# Designing a nanobody against an Escherichia coli site-specific integrase

The target, a site-specific integrase from Escherichia coli: MCAPNTIDTYARGVNDWLAFCHSVALTAAVAGRDTVALYVRSLHTGRQLAAATIRHRLTVVRLYNDWLCEEGIRERNPVRRGVWKTEGKEKLV

The starting nanobody, numbered sequentially like the target: DVQLVESGGGLVQPGGSLRLSCAASGDKFRVFFYGWYRQAPGKQRELVATIFSRYLQDYADSVKGRFTISRDNAKNTVYLQMNSLRPEDTAVYYCNALVLNSGGWVKLYWGQGTLVTVSS

The predicted pose of the binder on its target:
Amino acid sequence: MCAPNTIDTYARGVNDWLAFCHSVALTAAVAGRDTVALYVRSLHTGRQLAAATIRHRLTVVRLYNDWLCEEGIRERNPVRRGVWKTEGKEKLV
Amino acid sequence: DVQLVESGGGLVQPGGSLRLSCAASGDKFRVFFYGWYRQAPGKQRELVATIFSRYLQDYADSVKGRFTISRDNAKNTVYLQMNSLRPEDTAVYYCNALVLNSGGWVKLYWGQGTLVTVSS
Repeated sequence: MCAPNTIDTYARGVNDWLAFCHSVALTAAVAGRDTVALYVRSLHTGRQLAAATIRHRLTVVRLYNDWLCEEGIRERNPVRRGVWKTEGKEKLV
Repeated sequence: DVQLVESGGGLVQPGGSLRLSCAASGDKFRVFFYGWYRQAPGKQRELVATIFSRYLQDYADSVKGRFTISRDNAKNTVYLQMNSLRPEDTAVYYCNALVLNSGGWVKLYWGQGTLVTVSS
């Protein structure tokens, strides 16, 4: 309930991630865990987004990469499942 | 561009069932995921269900156990099976889809809606 969970927020989240990958000369198909970590840092430090917003962006990136795996575009999701749930902390993967 | 076309709406008695379909068409696209929304008269549009994959779906609490979302990727089609319909399910139902286009970006598309009326 803190942020709307609409398709619009997913579209913005995926395109934000794609733009970030492009800014570091990578495609989403090859961006790894270190790229995800840089993205999260850019959201936190660079854009000063709230923790809840950053969590939503990571969820979107994770879902998008799950889909890339299902489509056969990549083998592994660079966003670790359950990192923020299992430890109860916002940690980079 | 991608077009979404809903079908399957109609008039049904309480306790009845309907199956909505939404077919995506266009040139060189892949659908990331679909959603179903509804808008009752005088109310805001609300999320009903989303489907990322055949194994990952989400539902509004008001429809859990009664509605089932599914997708057929070969046909680029999403379905909403609506069982045990109630008068409060009366609304225009809209599908949407988050689509990866040939340009490498995702874009959100909406259908025009299909009317579901549940009344005795």

All structures and binding outcomes described here are computed predictions, not measurements.

## The CDR2 and CDR3 loops

Q: What happens when the binder takes F52Y and L56Y in CDR2, along with G104R in CDR3?

A: The design ranks about the same, so the starting sequence remains the running best. Y52 keeps the old ring's contact with target L63 and adds Y10, while Y56 rests more fully against L63 than leucine does. R104 only grazes target L18 and H22. The extra contact brings no net predicted gain.

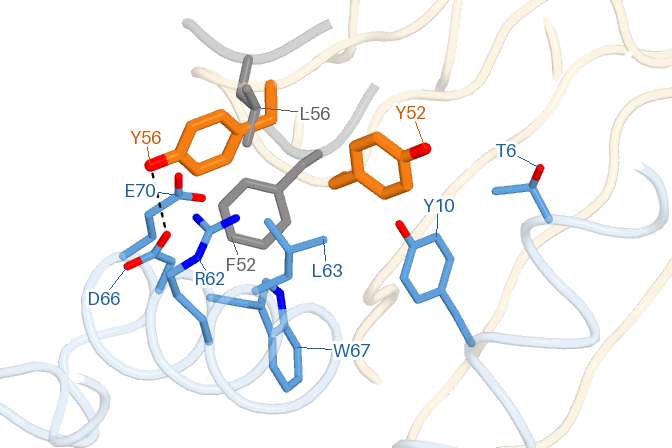
F52Y and L56Y near target Y10, L63 and W67, with old side chains in gray, new ones in orange and target residues in blue. Only one of the repeated predictions is pictured each time, with dashes for its possible hydrogen bonds; the discussion ignores those that don't recur across predictions.

Q: How does the binder respond to S53G in CDR2, with G104V and W105L in CDR3?

A: This step ranks higher and becomes the running best. The bulky W105 lies across target N15, L18 and A19, whereas leucine keeps just N15. V104 brushes target L18, G53 skims W67 and E70, and binder R54 gains a backbone hydrogen bond to E70. Glycine may give CDR2 useful flexibility, but no single mutation can take the credit.

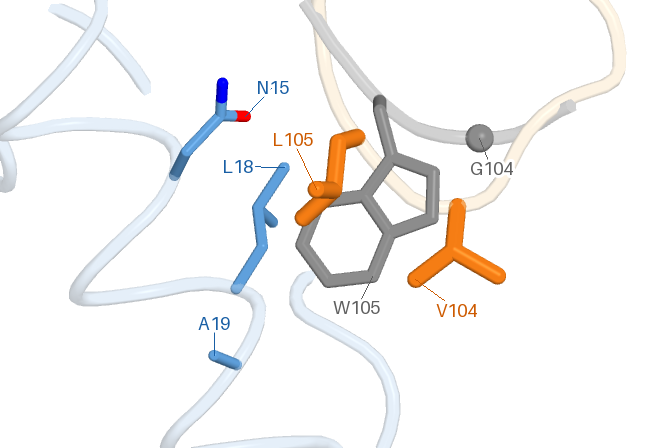
W105L and G104V beside target N15, L18 and A19.

## Around target W67

Q: What follows from R30F in CDR1, Y59W in CDR2 and L100G in CDR3?

A: The predicted effect is strongly negative, and the step is discarded. No reliable binding arrangement emerges, so only the old contacts offer clues. Binder R30 lies against target W67 and I73, with a salt bridge to E71 and a hydrogen bond to its backbone. Phenylalanine can make neither bond, and glycine removes the side chain that L100 sets against W67. Either loss could matter, and Y59W is not cleared, although Y59 has no lasting target contact.

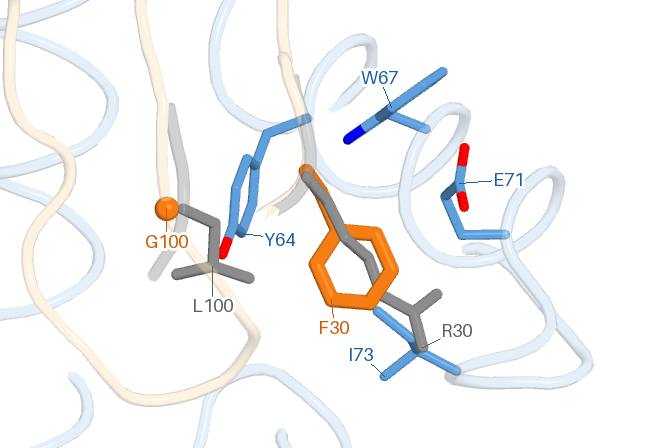
R30F and L100G with target Y64, W67, E71 and I73.

Q: What does V31I do in CDR1?

A: The ranking hardly moves, and valine stays. V31 makes a backbone hydrogen bond to target W67, while I31 makes only glancing contact there. The contacts do not explain why this costs so little.

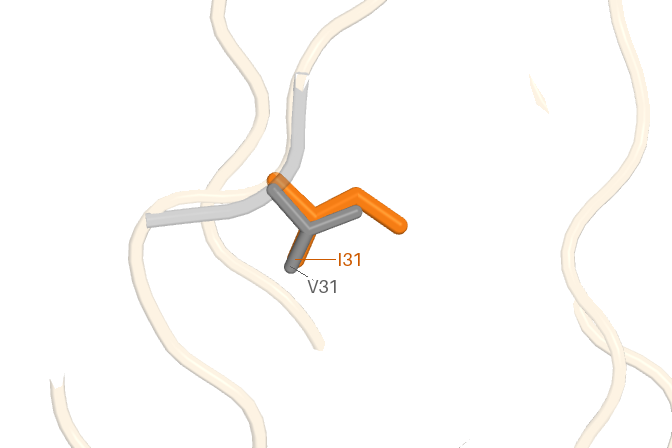
V31I, with no target residue close enough to be drawn.

Q: How do N96L, L100M and L108N fare together in CDR3?

A: They are predicted to destabilize the complex and are left behind. L96 still meets target I7, and M100 still meets W67. The polar N108, however, gives up leucine's contact with I7 and merely brushes D8, while binder F32 loses target L63. Uncovering the hydrophobic I7 is one possible cost among several.

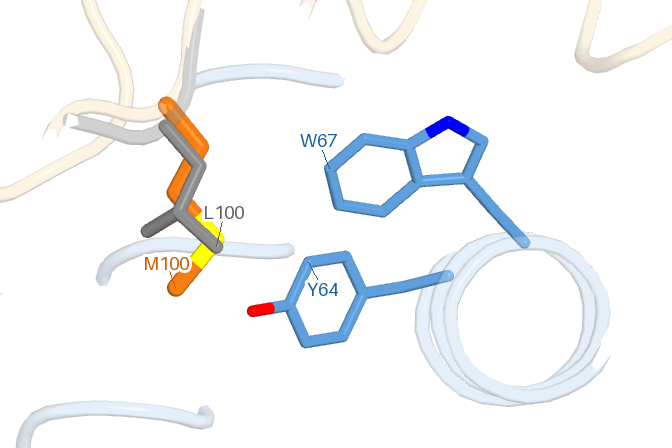
L100M next to target Y64 and W67.

Q: What is the effect of F32I in CDR1?

A: It is expected to enhance affinity greatly, and it joins the running best. Phenylalanine touches target V14, L63, Y64 and W67, while isoleucine keeps only Y64 and W67. Elsewhere, binder F52 now reaches W67 and V104 reaches target H22. A smaller hydrophobic side chain may let the surrounding loops settle more comfortably, so touching more residues need not mean fitting better.

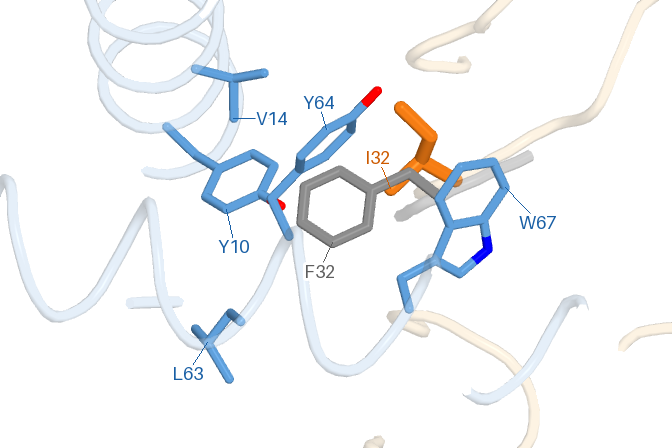
F32I among target Y10, V14, L63, Y64 and W67.

## CDR2 beside target E70

Q: What comes of G53K and Y55K in CDR2, combined with L105N in CDR3?

A: The design ranks far lower and is dropped. Lysines might seem suited to the acidic target E70, yet neither forms a salt bridge. K53 presses against W67 and E70, which glycine only skims, and K55 loses tyrosine's faint touch on E70. N105 loosens the contact with target N15. Binder R54 also loses its backbone hydrogen bond to E70, which suggests that CDR2 is displaced.

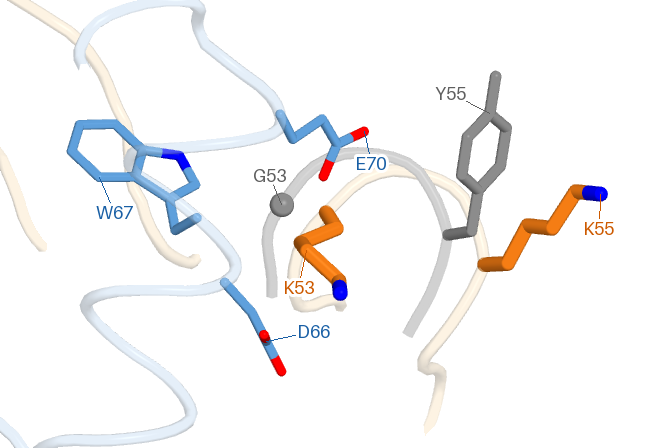
G53K and Y55K near target D66, W67 and E70.

Q: And if L105N comes with I32P in CDR1 and Y55W in CDR2?

A: Here too the predicted effect is strongly negative, so the running best stands. P32 keeps target W67 but loses Y64, and proline's ring may constrain the loop. W55 grazes E70 just as tyrosine does. N105 holds on to target N15, but binder V104 leaves H22. Sharing L105N with the previous step makes that mutation suspect without proving it responsible.

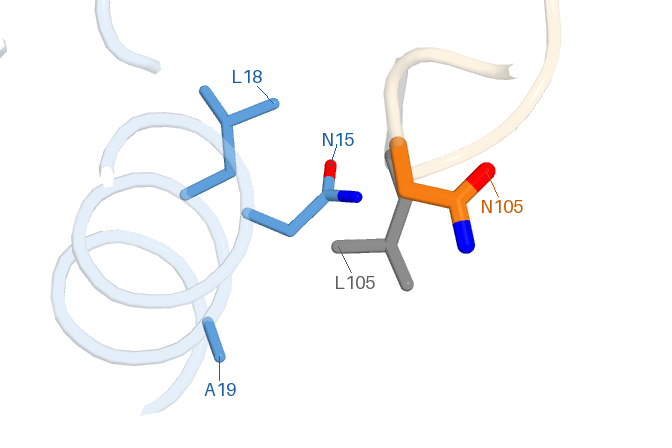
L105N facing target N15, L18 and A19.

Q: What does R54L change in CDR2?

A: The predicted effect is neutral, and arginine is retained. Leucine preserves the backbone hydrogen bond to target E70 and also leans against that residue, while binder L56 picks up target M1. A bond made through the backbone can survive a change of side chain, and the positive charge here appears dispensable.

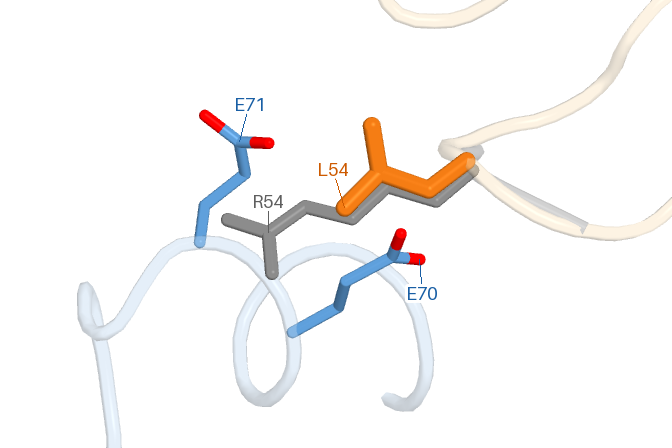
R54L alongside target E70 and E71.

## Along the target helix carrying I7, Y10 and V14

Q: What happens with L108V in CDR3?

A: The complex is predicted to be stabilized, and this design becomes the running best. Valine covers target I7, as leucine does, with less bulk. In CDR2, binder F52 trades target W67 for Y64, and L56 comes to rest on L63. The shorter side chain may allow the nanobody to seat slightly differently while keeping the hydrophobic contact that asparagine loses.

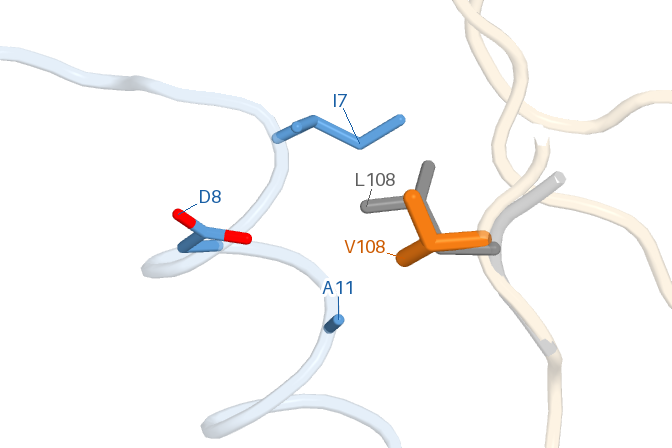
L108V beside target I7, D8 and A11.

Q: How does V106Y fare in the same loop?

A: It ranks lower, so valine stays. Tyrosine keeps both the contact with target V14 and the backbone hydrogen bond to N15, and extends to L18 and Y64. Binder R54 gains a salt bridge with target E71, but L100 loses W67 and R30 loses its hydrogen bond to the E71 backbone. The ring seems to win its space at the expense of other contacts.

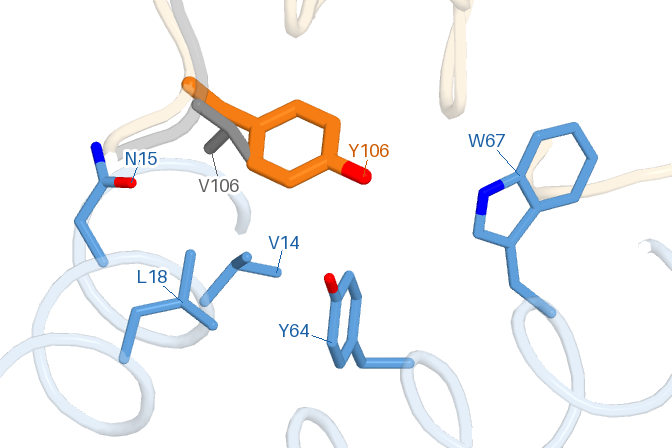
V106Y among target V14, N15, L18, Y64 and W67.

Q: What does F52V do in CDR2?

A: It is expected to reduce affinity sharply and is not kept. The phenylalanine ring spans target Y10, L63 and Y64, whereas valine reaches only L63. Binder R30 also loses target I73 and its hydrogen bond to the E71 backbone. Since tyrosine is tolerated at position 52 in the first step, this site probably needs the reach of an aromatic ring.

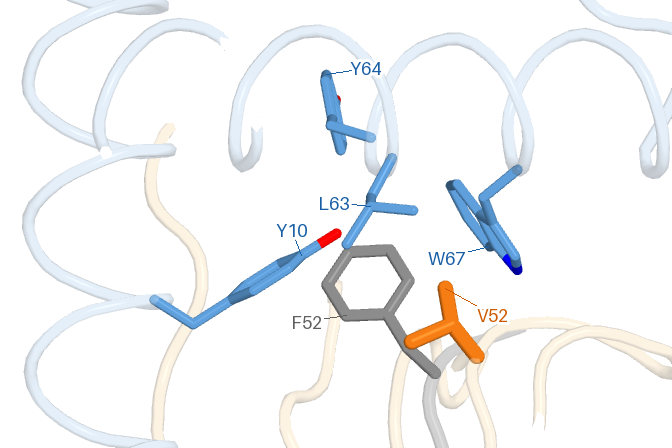
F52V with target Y10, L63, Y64 and W67.

Q: What happens when N96L is made alone in CDR3?

A: The design ranks far lower, and asparagine remains. Both side chains touch target I7, so the local contact does not explain the drop. Farther away, binder F33 loses target Y10, L56 loses L63, and F52 shifts from Y64 to W67. Asparagine may help position the loops in a way leucine cannot. This mutation could also account for some of the loss in its earlier combination.

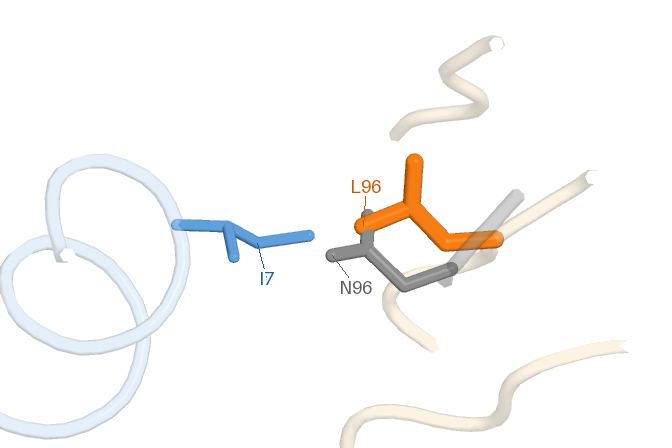
N96L next to target I7.

## CDR2 and its neighbours

Q: What does L56Y do by itself in CDR2?

A: Predicted affinity is essentially unchanged, and leucine is kept. Either side chain sits against target L63, with no other contacts altered. The position seems content with an aliphatic or an aromatic surface.

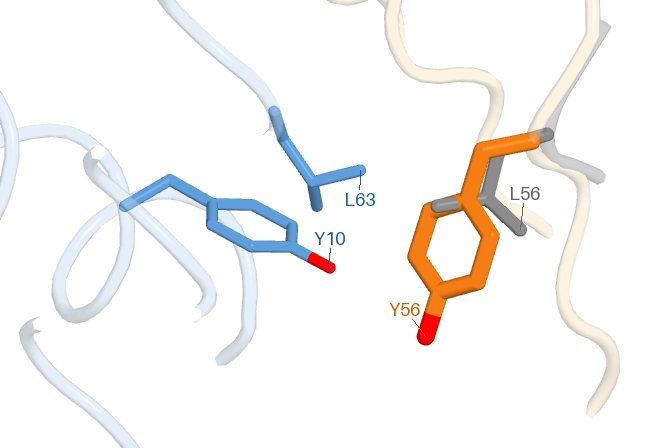
L56Y near target Y10 and L63.

Q: How about R54K in CDR2?

A: It ranks level with the running best, which keeps arginine. Lysine preserves both the backbone hydrogen bond and the packing against target E70. Together with the leucine result, this suggests that backbone placement matters more here than side chain identity.

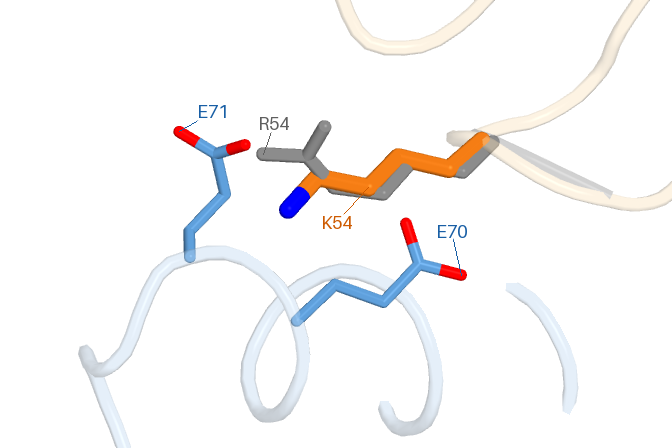
R54K beside target E70 and E71.

Q: What follows from G53M, one position earlier?

A: This mutation is predicted to destabilize the complex and is set aside. Where glycine lightly touches target W67 and E70, methionine presses on both and on D66. Binder R54 loses its backbone hydrogen bond to E70, as it does in the step containing G53K, and F52 loses target Y10 and Y64. A long side chain here probably props CDR2 away from the helix.

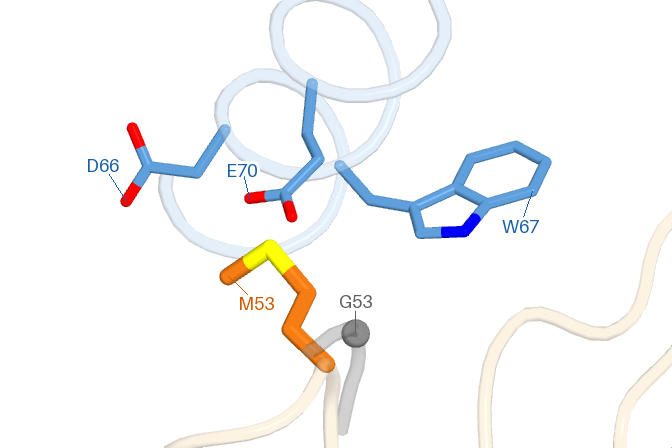
G53M against target D66, W67 and E70.

Q: What is the effect of Y55D in CDR2?

A: The ranking is about the same, and tyrosine stays. In the running best, Y55 rests on target E70, while aspartate makes no persistent contact with the target. That packing apparently contributes little, and the new negative charge may lie far enough from E70 to avoid repulsion.

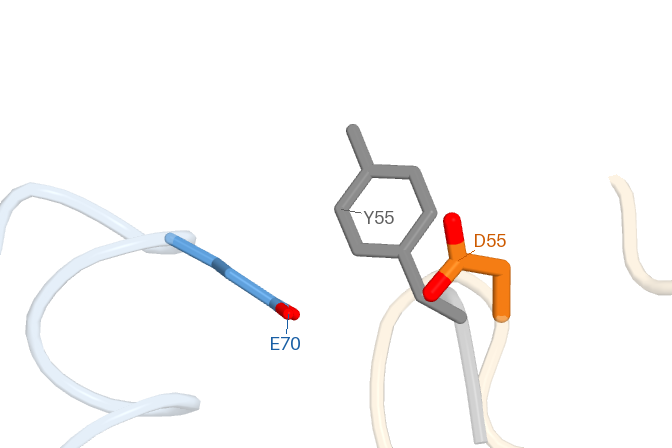
Y55D near target E70.

Q: How do V31F and F33R in CDR1 combine with F52W in CDR2?

A: Their predicted effect is strongly negative, and none is carried forward. F31 lacks valine's backbone hydrogen bond to target W67. R33 still meets target I7 and Y10, but brings a charge to a largely hydrophobic patch. W52 keeps Y10 and L63 and hydrogen bonds to the L63 backbone, yet loses Y64. Binder R30 and L56 also shed contacts. Crowding and a poorly placed charge are both plausible causes, and this step cannot separate them.

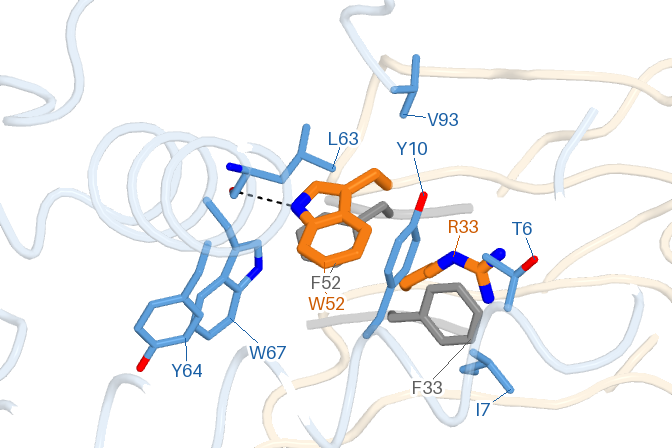
F52W and F33R among target I7, Y10, L63, Y64 and W67.

## The interface as a whole

The best design overall carries F32I, S53G, G104V, W105L and L108V. It ranks far higher than the start, and its interface is predicted with confidence.

Its sequence: DVQLVESGGGLVQPGGSLRLSCAASGDKFRVIFYGWYRQAPGKQRELVATIFGRYLQDYADSVKGRFTISRDNAKNTVYLQMNSLRPEDTAVYYCNALVLNSGVLVKVYWGQGTLVTVSS

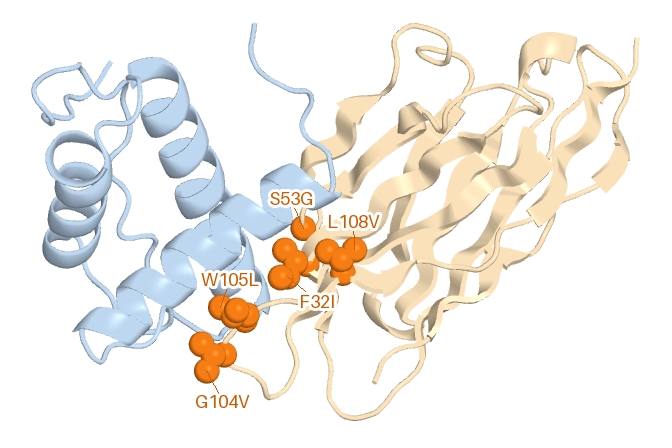
The whole final complex, with the target in pale blue, the binder in pale orange and the side chains that differ from the start as orange spheres.

The predictions favor a binder that covers the target's hydrophobic helical surface with carefully sized side chains. Around target Y10, L63, Y64 and W67, they favor a compact isoleucine at binder position 32 and an aromatic ring at 52, with L100 alongside. Along the I7 to H22 stretch of the target, they favor valines at binder positions 106 and 108 and asparagine at 96. Binder F33, L98, V104 and L105 complete this face, although none is tested alone.

At the polar edge, the modelled interface keeps binder R30 paired with target E71, along with backbone hydrogen bonds from binder positions 31, 54 and 106 to target W67, E70 and N15, respectively. Binder positions 54, 55 and 56 tolerate the single substitutions tried, while glycine is preferred to a long side chain at 53.

The predictions argue against adding bulk at binder positions 53 or 106, shrinking the ring at 52 to valine, or placing leucine at 96. For this target, they favor side chains that leave room for their neighbours over those that simply reach more of the surface.